The target is a glutathione transferase from Panheteroptera, a group of true bugs. The site is a patch of loops and neighbouring helices, mixing acidic side chains, exposed backbone and small hydrophobic surfaces.

Target sequence: MVVKVTYFAMTGLGEPIRLMLAVTKTEFEDIRLNKEQWRKLKPTLKSPHLPMLEMDGRTLFQSLSISRYLARKHGLSGSNEEEDLDIDMTADTLEDMRRNVIVHYYQPDSEERNKGLKKSIEETIPFYLKLFEKQLEENNGYLAAGKLTWADIWFLSHSDYLSSLMGQDLLVNFPKLKKHQEALRGLPGIKEYLAKRPPHPQDHRVFFN

Starting antibody Fv: VH: EVQLQESGPSLVKPSQTLSLTCSVTGDSITNGFWSWIRKFPGNKLEYMGYIRYDGRTYYHPSLKSRISITRDTSKNQYYLQLNSVTTEDTATYYCASLGQGVWGAGTTVTVSS VL: DIVLTQSPATLSVTPGDSVSLSCRASQSIIHILHWYQQKSHESPRLLIKYAESLESGIPSRFSGSGSGTDFTLSINSVETEDFGMYFCQQDLKYPFTFGGGTKLEIK

In silico complex, binder last:
């Protein structure tokens, strides 16, 4: 009966689910685990995957699939095939950005890691953010379909996560994306969720070492 | 600053085609979604459809057989055509960018013999 | 189609009164509801997005609330420039739809 989200005590791939529940004003229990709590919980689960959503008597996983499901349930998906295509292309492109950055971040300390992080800040992230700035122009301040969809929530989550990994505001030189971020943070439901969200960890690798 | 201005005839005979122009300044119609909306006598508003930055369109299902929205990017204009009009199509017609919250002043079209 | 029903149809008030305008949706639209003002011979003016978010340049006497199916636009201490028509609008699902309007007029 109670909606529950379980993930590590960070944003990561749990945050899109939390934000989707927040924007739809769905009450939920926000379960945030440290490494030890996950180690104890994992063997008790039939499907030991995080993030995990318990909703309507089911246990769901895969952050992207959950986000799409919640969007369809609440009308934050495309209104036709063309809009769904635009949204899915945006979400997949956001995933490309995330994967191309985290592949470097979640390495042990080394010169090679530092080089990858520098490339992420200077080349990889700006390349994708320029594409998304253009999409905002084309879509009246949204990422797809000319209206609020789960693509915007997915971006809000990913940009916040990557900024915390890189230790700096990645949107500072992208005024339209910054305005978009501020608008989404002010939405009913999201505003209240963010006001009580715990701070980001300084080193996200603590959950996986 | 984005501004929209409607133009076209104020009187159209039944069974003819209503043709309106929206002239856009302050932004390119190759950015955003560009809408047509009408207000009937009695203040009811109807969303008619849009043309988007790449030329794709959406039409209200009740109008789908009669409506066409087109554009000329070199003039920064987009157009409404509504075929086979009746007196029930008498309304004030607006062009708008709803995402930006900007509307034209509207143009009143009367369909009468 | 999502039907937006506004009430009352007309609201007659004296400047200085505080008023509330209702918009009810035929199905849940979460908070994807916007409020417009239209004065005689003017284009519609966006007041509030997403039920509660006041647009830049709109006086703070305007506020919005609600989610799901029931929404309210409130005007605290009506001023003479506030008289006119008020519409709610949803853009969650096509076709986008508008309420029938509430006319705010001087008593």
């Amino acid at each position: 009966m109670v909606v529950k989200v379980t993930y590590f005590a960070m944003t990561g791939l749990g945050e899109p689910i939390r934000l989707m529940l927040a924007v739809t004003k769905t009450e939920f229990e926000d379960i945030r685990l440290n490494k030890e709590q996950w180690r104890k919980l994992k063997p008790t689960l039939k499907s030991p995957h995080l993030p995990m959503l318990e909703m309507d008597g089911r246990t769901l996983f895969q952050s992207l699939s959950i986000s799409r499901y919640l969007a369809r349930k609440h009308g934050l998906s495309g209104s036709n095939e063309e809009e769904d295509l635009d949204i899915d292309m945006t979400a997949d492109t956001l995933e490309d950005m995330r994967r191309n950055v985290i592949v470097h971040y979640y390495q042990p300390d080394s010169e090679e890691r530092n080089k990858g992080l520098k490339k992420s800040i200077e080349e990889t992230i700006p390349f994708y953010l320029k594409l998304f700035e253009k999409q905002l122009e084309e879509n009246n301040g949204y990422l797809a379909a000319g209206k609020l969809t789960w693509a915007d929530i997915w971006f809000l989550s990913h940009s916040d996560y990557l900024s915390s990994l890189m230790g700096q505001d990645l949107l500072v030189n992208f005024p339209k994306l910054k305005k978009h971020q501020e608008a989404l943070r002010g939405l009913p439901g999201i505003k209240e969720y963010l006001a009580k969200r715990p701070p980001h960890p300084q080193d996200h690798r603590v959950f996986f070492n | 600053e984005v501004q929209l201005q409607e133009s076209g005839p104020s009187l159209v005979k039944p069974s003819q085609t209503l043709s309106l122009t929206c002239s856009v300044t302050g932004d390119s119609i190759t950015n955003g979604f560009w809408s047509w909306i009408r207000k009937f006598p009695g203040n009811k508003l109807e969303y008619m459809g849009y043309i988007r930055y790449d030329g794709r369109t959406y039409y209200h299902p009740s109008l789908k057989s009669r409506i066409s929205i087109t554009r000329d990017t070199s003039k920064n204009q987009y157009y409404l055509q509504l075929n086979s009009v009746t007196t029930e199509d008498t309304a004030t017609y607006y062009c708008a960018s709803l995402g930006q919250g900007v509307w034209g002043a509207g143009t009143t079209v009367t369909v009468s013999s | 189609d999502i039907v937006l029903t506004q009430s009352p149809a007309t609201l007659s008030v004296t400047p200085g009164d505080s008023v509330s305008l209702s918009c009810r949706a035929s199905q849940s639209i979460i908070h994807i509801l916007h409020w417009y003002q239209q004065k005689s011979h003017e284009s519609p003016r966006l007041l509030i997005k997403y039920a509660e978010s006041l647009e830049s340049g709109i006086p703070s006497r305007f506020s919005g609330s609600g989610s799901g199916t029931d929404f309210t636009l409130s005007i605290n201490s009506v001023e003479t420039e506030d008289f006119g028509m008020y519409f709610c609008q949803q853009d969650l699902k096509y076709p986008f739809t508008f309420g029938g309007g509430t006319k705010l007029e001087i008593k």

Binder residues carry H: (heavy chain) or L: (light chain), and target residues have no prefix. Numbering is sequential along each chain, not by an antibody scheme. All structures and binding effects here are computed, not measured, and may be mistaken.

## Mutant 1: H:R52H

H:R52H, in CDR-H2, is predicted to weaken binding to the target greatly. H:Arg52 forms a salt bridge with Asp86, whereas the mutant cannot be placed reliably on the target. Histidine is shorter and mostly neutral, so it probably lacks the reach and charge for that bridge. The starting design remains the current lead.

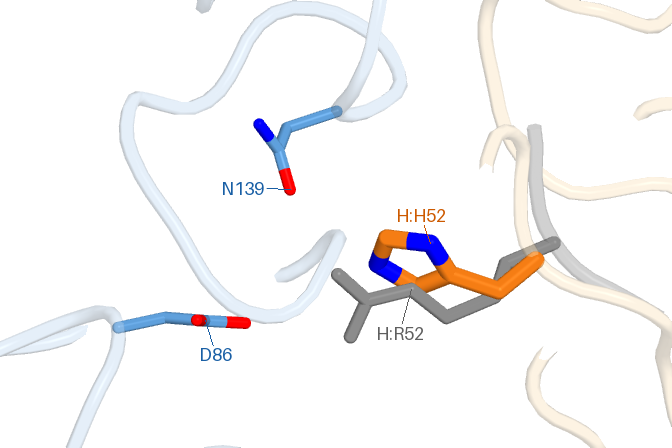
H:R52H near Asp86 and Asn139, with the old side chain gray, the new one orange and target residues blue. Here and below, any dashes link polar atoms that lie close in one sampled model; some don't hold up in repeat predictions, and the text doesn't count them.

## Mutant 2: L:Y94V

In the L:Y94V variant, predicted recognition of the target is improved over the current lead. L:Tyr94, in CDR-L3, lies against Ser79 and Glu83 and hydrogen-bonds to Glu83. Valine gives up Glu83 but keeps touching Ser79 and adds a backbone hydrogen bond to it. Elsewhere, L:Tyr50 loses its packing against Tyr142. A smaller side chain may let the loop settle better on Ser79. This mutant becomes the current lead.

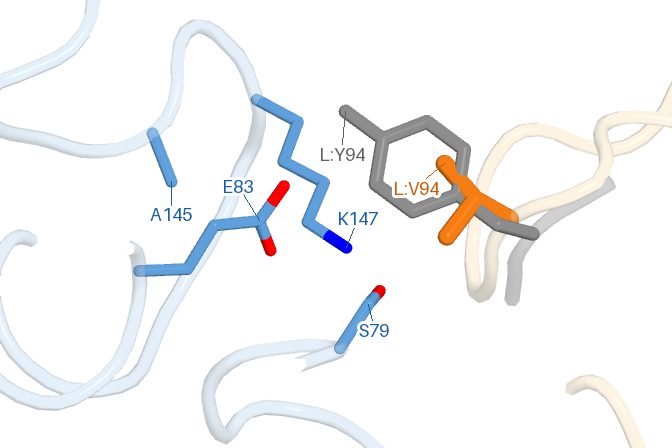
L:Y94V with Ser79, Glu83, Ala145 and Lys147.

## Mutant 3: H:R52S and L:E52Q

Together, H:R52S and L:E52Q sharply decrease the binder's computed affinity, and no dependable binding arrangement emerges. Serine cannot replace the salt bridge to Asp86, while glutamine removes the charge from L:Glu52, which rests on Pro188 from CDR-L2. Mutant 1 makes the lost arginine a plausible cause, but the two effects cannot be separated. Neither swap is kept.

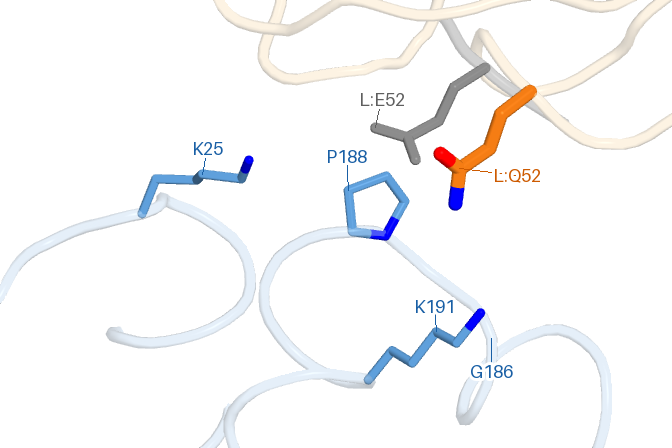
L:E52Q with Lys25, Gly186, Pro188 and Lys191.

## Mutant 4: L:E52L

The L:E52L variant seems, in prediction, to bind far less strongly than the current lead. Leucine touches Pro188 just as glutamate does, but L:His31 loses a hydrogen bond to the Val23 backbone. These contacts hardly explain so large a drop. With Lys25 and Lys191 nearby, the negative charge may be useful, and it is also missing in mutant 3. Glutamate stays.

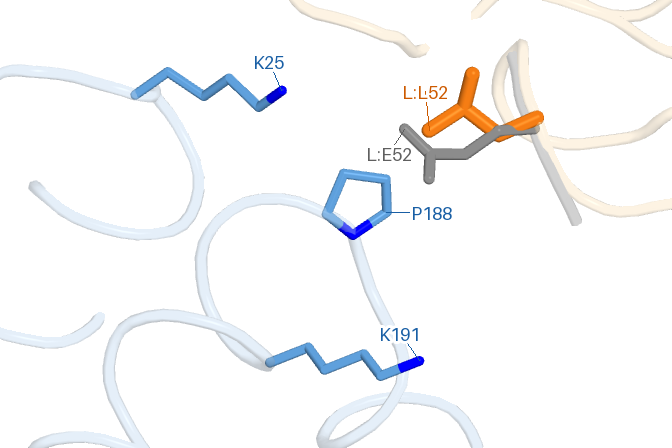
L:E52L with Lys25, Pro188 and Lys191.

## Mutant 5: H:Q100V and L:I30Y

H:Q100V with L:I30Y is expected to weaken binding severely, leaving the complex poorly defined. H:Gln100, in CDR-H3, has no stable target contact, while L:Ile30, in CDR-L1, nestles against Thr24, His74 and Leu76. Tyrosine may be too bulky there, or valine may alter the shape of CDR-H3. Both swaps are dropped.

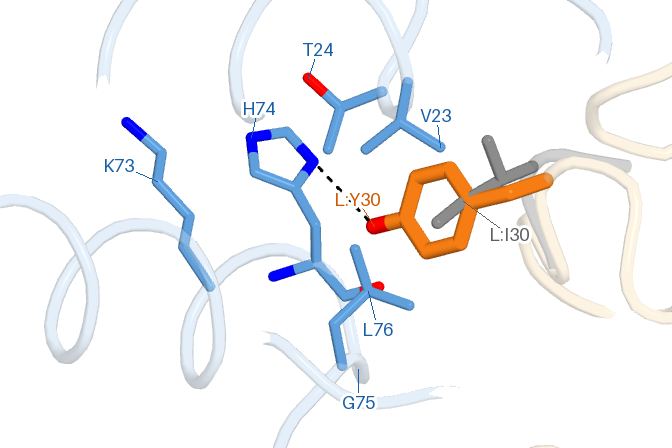
L:I30Y with Val23, Thr24, His74 and Leu76.

## Mutant 6: L:I32V and L:L92V

In the variant with L:I32V and L:L92V, modelled recognition is much poorer than in the current lead. L:Ile32 only grazes Leu148, while L:Leu92 sits against Gly75 and Leu76 and makes a backbone hydrogen bond to Lys147. The mutant finds no convincing fit. Each swap removes a carbon, so the pair may leave the interface underfilled. The lead is unchanged.

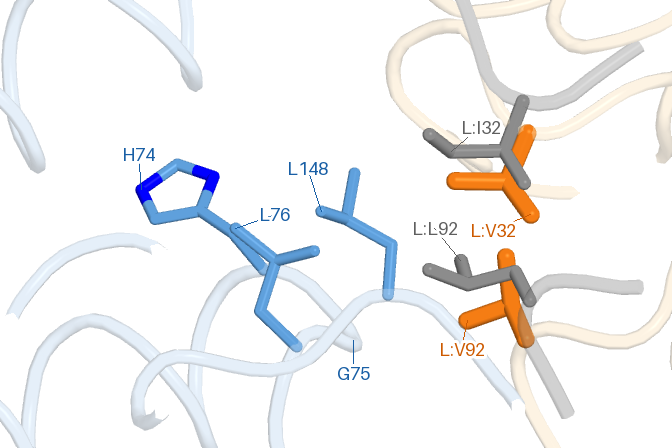
L:L92V and L:I32V with His74, Gly75, Leu76 and Leu148.

## Mutant 7: L:L92I and L:K93R

Within CDR-L3, the combined L:L92I and L:K93R change increases predicted affinity. Isoleucine keeps the Gly75 contact and the backbone bond to Lys147, though it lets go of Leu76. L:Lys93 merely brushes Gly75, Ser79 and Lys147, whereas arginine hydrogen-bonds to the Gly78 backbone. Its guanidinium group is well suited to exposed carbonyls, which may explain the gain, although neither swap is tested alone. Both enter the current lead.

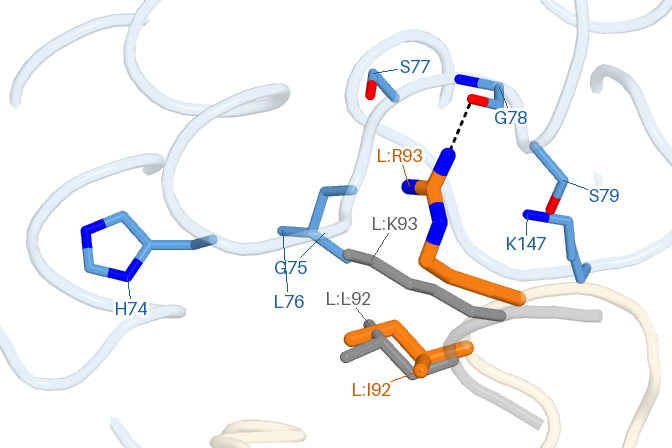
L:L92I and L:K93R with Gly75, Leu76, Gly78, Ser79 and Lys147.

## Mutant 8: H:G99W

The H:G99W variant appears in the model to bind far less strongly than the current lead. H:Gly99, in CDR-H3, makes only slight contact with Asn140, and with tryptophan the binder's position becomes uncertain. A light contact need not mean spare room: the indole may collide with the target, or the loop may need glycine's flexibility. Glycine stays.

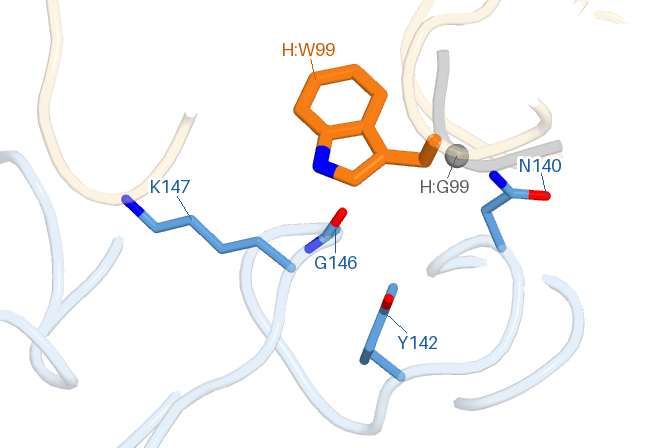
H:G99W with Asn140, Tyr142, Gly146 and Lys147.

## Mutant 9: H:F33I

H:F33I, in CDR-H1, is predicted to weaken binding greatly. H:Phe33 spreads over Asn139, Ala145 and Gly146 and makes a backbone hydrogen bond to Asn140. Isoleucine yields no trustworthy complex. It is still hydrophobic, but its branched shape probably cannot cover this shallow surface as a flat ring does. The swap is set aside.

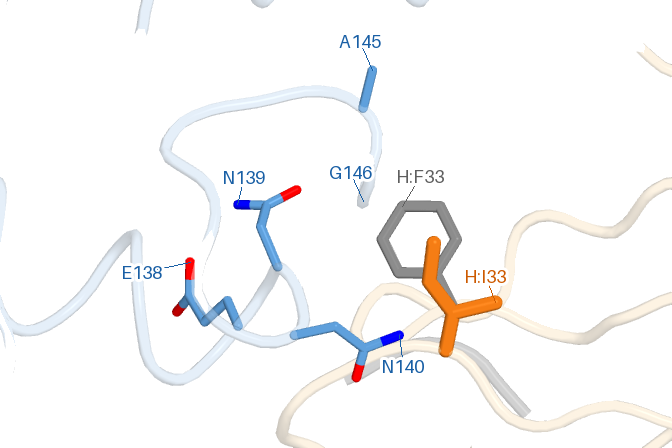
H:F33I with Asn139, Asn140, Ala145 and Gly146.

## Mutant 10: L:V94L

In the L:V94L variant, computed recognition is improved over the current lead. Leucine keeps the same packing and backbone hydrogen bond with Ser79, so the contacts do not explain the gain. Since valine already outperforms tyrosine, a medium-sized aliphatic side chain may simply fit best here. Leucine is carried forward.

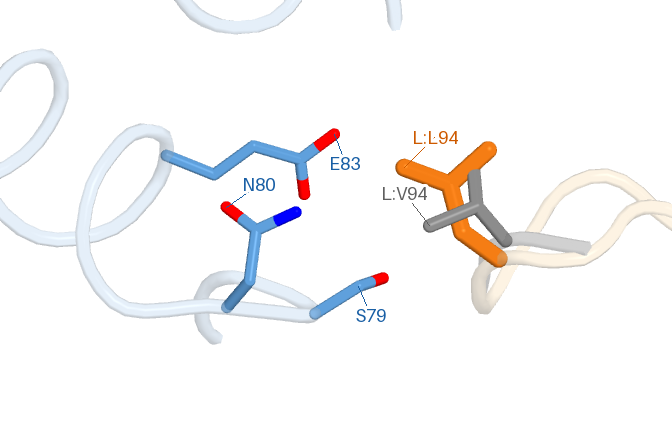
L:V94L with Ser79, Asn80 and Glu83.

## Mutant 11: H:G32N and L:H31V

Together, H:G32N and L:H31V increase the binder's expected affinity. In the lead, H:Gly32 of CDR-H1 makes a backbone-to-backbone hydrogen bond with Glu138. Asparagine pairs this way with both Glu137 and Glu138, and also touches Asn140 and hydrogen-bonds to its backbone. H:Phe33 now rests against Asn140 too.

In CDR-L1, L:His31 touches Val23 and Pro188 and bonds to the Val23 backbone, whereas valine lies against Lys25 and Pro188. Elsewhere, H:Arg56 loses its salt bridge to Asp86. The richer network around Asn140 may outweigh the losses, but the gain belongs to the pair, and both swaps join the current lead.

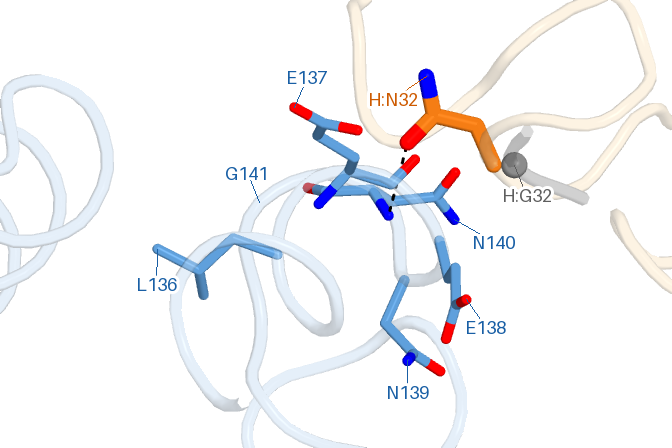
H:G32N with Glu137, Glu138, Asn139 and Asn140.

## Mutant 12: H:Y53T

The H:Y53T variant is modelled as binding about as strongly as the current lead. H:Tyr53, in CDR-H2, leans on Glu138. Threonine keeps that contact and adds a hydrogen bond to the Glu138 backbone. H:Arg56 regains its bridge to Asp86, but H:Asn32 loses its backbone pairing with Glu138. These changes apparently cancel, and the lead keeps tyrosine.

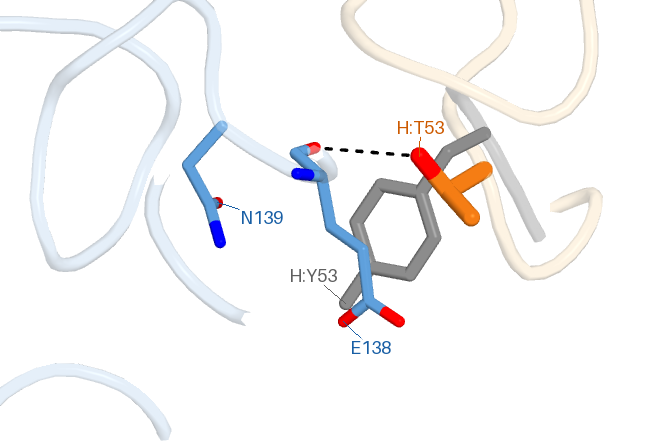
H:Y53T with Glu138 and Asn139.

## Mutant 13: H:N32S and H:Y53I

H:N32S with H:Y53I is predicted to weaken binding. Serine hydrogen-bonds to Asn140 but loses asparagine's packing there and its backbone pairing with Glu137 and Glu138. Isoleucine touches Glu138 as tyrosine does, and H:Arg56 again reaches Asp86. Because position 53 tolerates threonine, the thinner network at position 32 is the likelier cause, though this is unproven. Neither swap is kept.

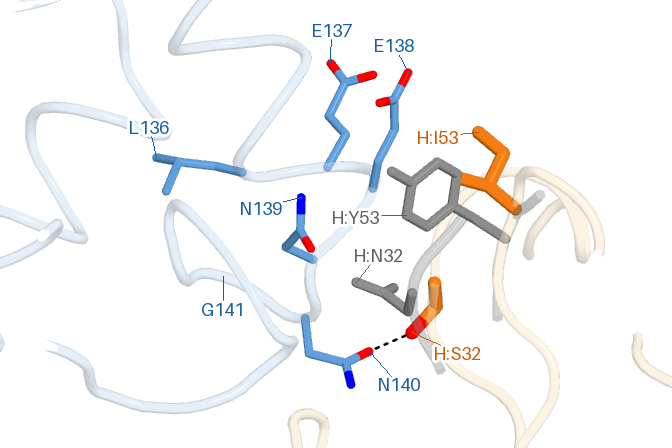
H:N32S and H:Y53I with Glu137, Glu138, Asn139 and Asn140.

## Mutant 14: H:N32R and H:F33E

In the variant with H:N32R and H:F33E, predicted recognition is far poorer than in the current lead, with no credible complex. Arginine may be too long for asparagine's close fit along Glu137 to Asn140. Glutamate replaces the ring covering Asn139, Asn140, Ala145 and Gly146 with a charge, near an already acidic stretch. Either could disrupt CDR-H1, and both are dropped.

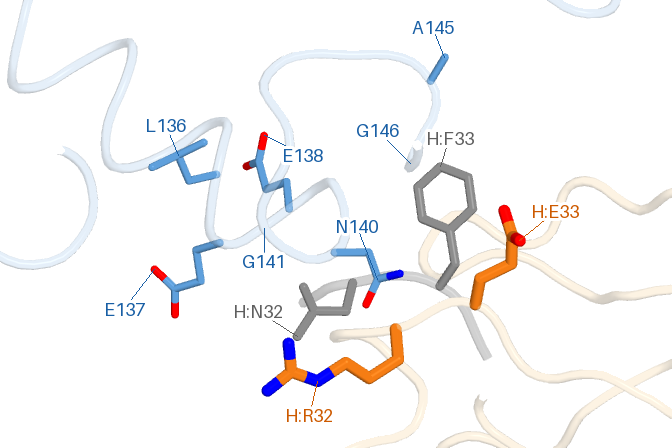
H:N32R and H:F33E with Glu137, Glu138, Asn140, Ala145 and Gly146.

## What the target wants

The best design overall is mutant 11, which differs from the start by H:G32N, L:H31V, L:L92I, L:K93R and L:Y94L. It is predicted to bind far better than the starting Fv, with a confidently modelled interface.

Final sequence: VH: EVQLQESGPSLVKPSQTLSLTCSVTGDSITNNFWSWIRKFPGNKLEYMGYIRYDGRTYYHPSLKSRISITRDTSKNQYYLQLNSVTTEDTATYYCASLGQGVWGAGTTVTVSS VL: DIVLTQSPATLSVTPGDSVSLSCRASQSIIVILHWYQQKSHESPRLLIKYAESLESGIPSRFSGSGSGTDFTLSINSVETEDFGMYFCQQDIRLPFTFGGGTKLEIK

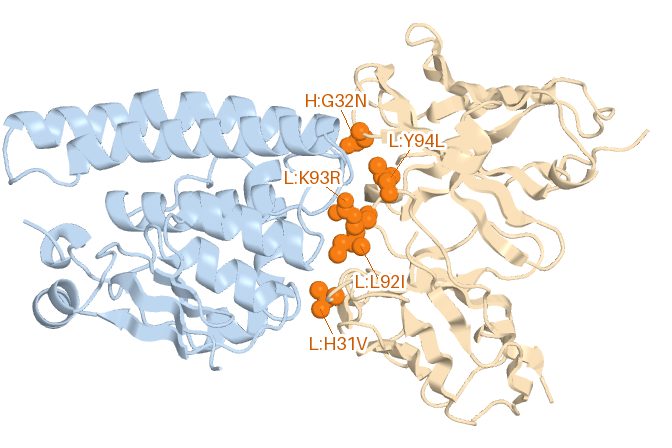
The final complex, with the target pale blue, the binder pale orange and side chains that differ from the start as orange spheres.

On the heavy chain, the predictions favor a long positive side chain, H:Arg52, opposite Asp86, with H:Arg56 pairing with Glu82. They favor an aromatic ring at H:Phe33 over Ala145 and Gly146, beside a compact hydrogen-bonding H:Asn32 along Glu137 to Asn140. Position H:53 accepts either tyrosine or threonine.

On the light chain, they favor medium-sized aliphatic residues: L:Leu94 at Ser79, L:Ile92 at Gly75, L:Ile30 at Thr24 and Leu76, L:Val31 at Pro188 and L:Ile32 at Leu148. L:Arg93 supplies a hydrogen bond to the Gly78 backbone. Of these, only position 94 is tested alone. L:Lys49 and L:Tyr50, never swapped, hydrogen-bond to Tyr142, and L:Glu52 is preferred to leucine despite lying near the like-charged Glu192.

The predictions argue against removing the charge at H:Arg52 or L:Glu52, replacing the ring of H:Phe33, adding great bulk at H:Gly99, or shortening L:32 and L:92 together. Overall, they favor keeping the charged and aromatic anchors while fitting side chains closely to the target's exposed loop backbone.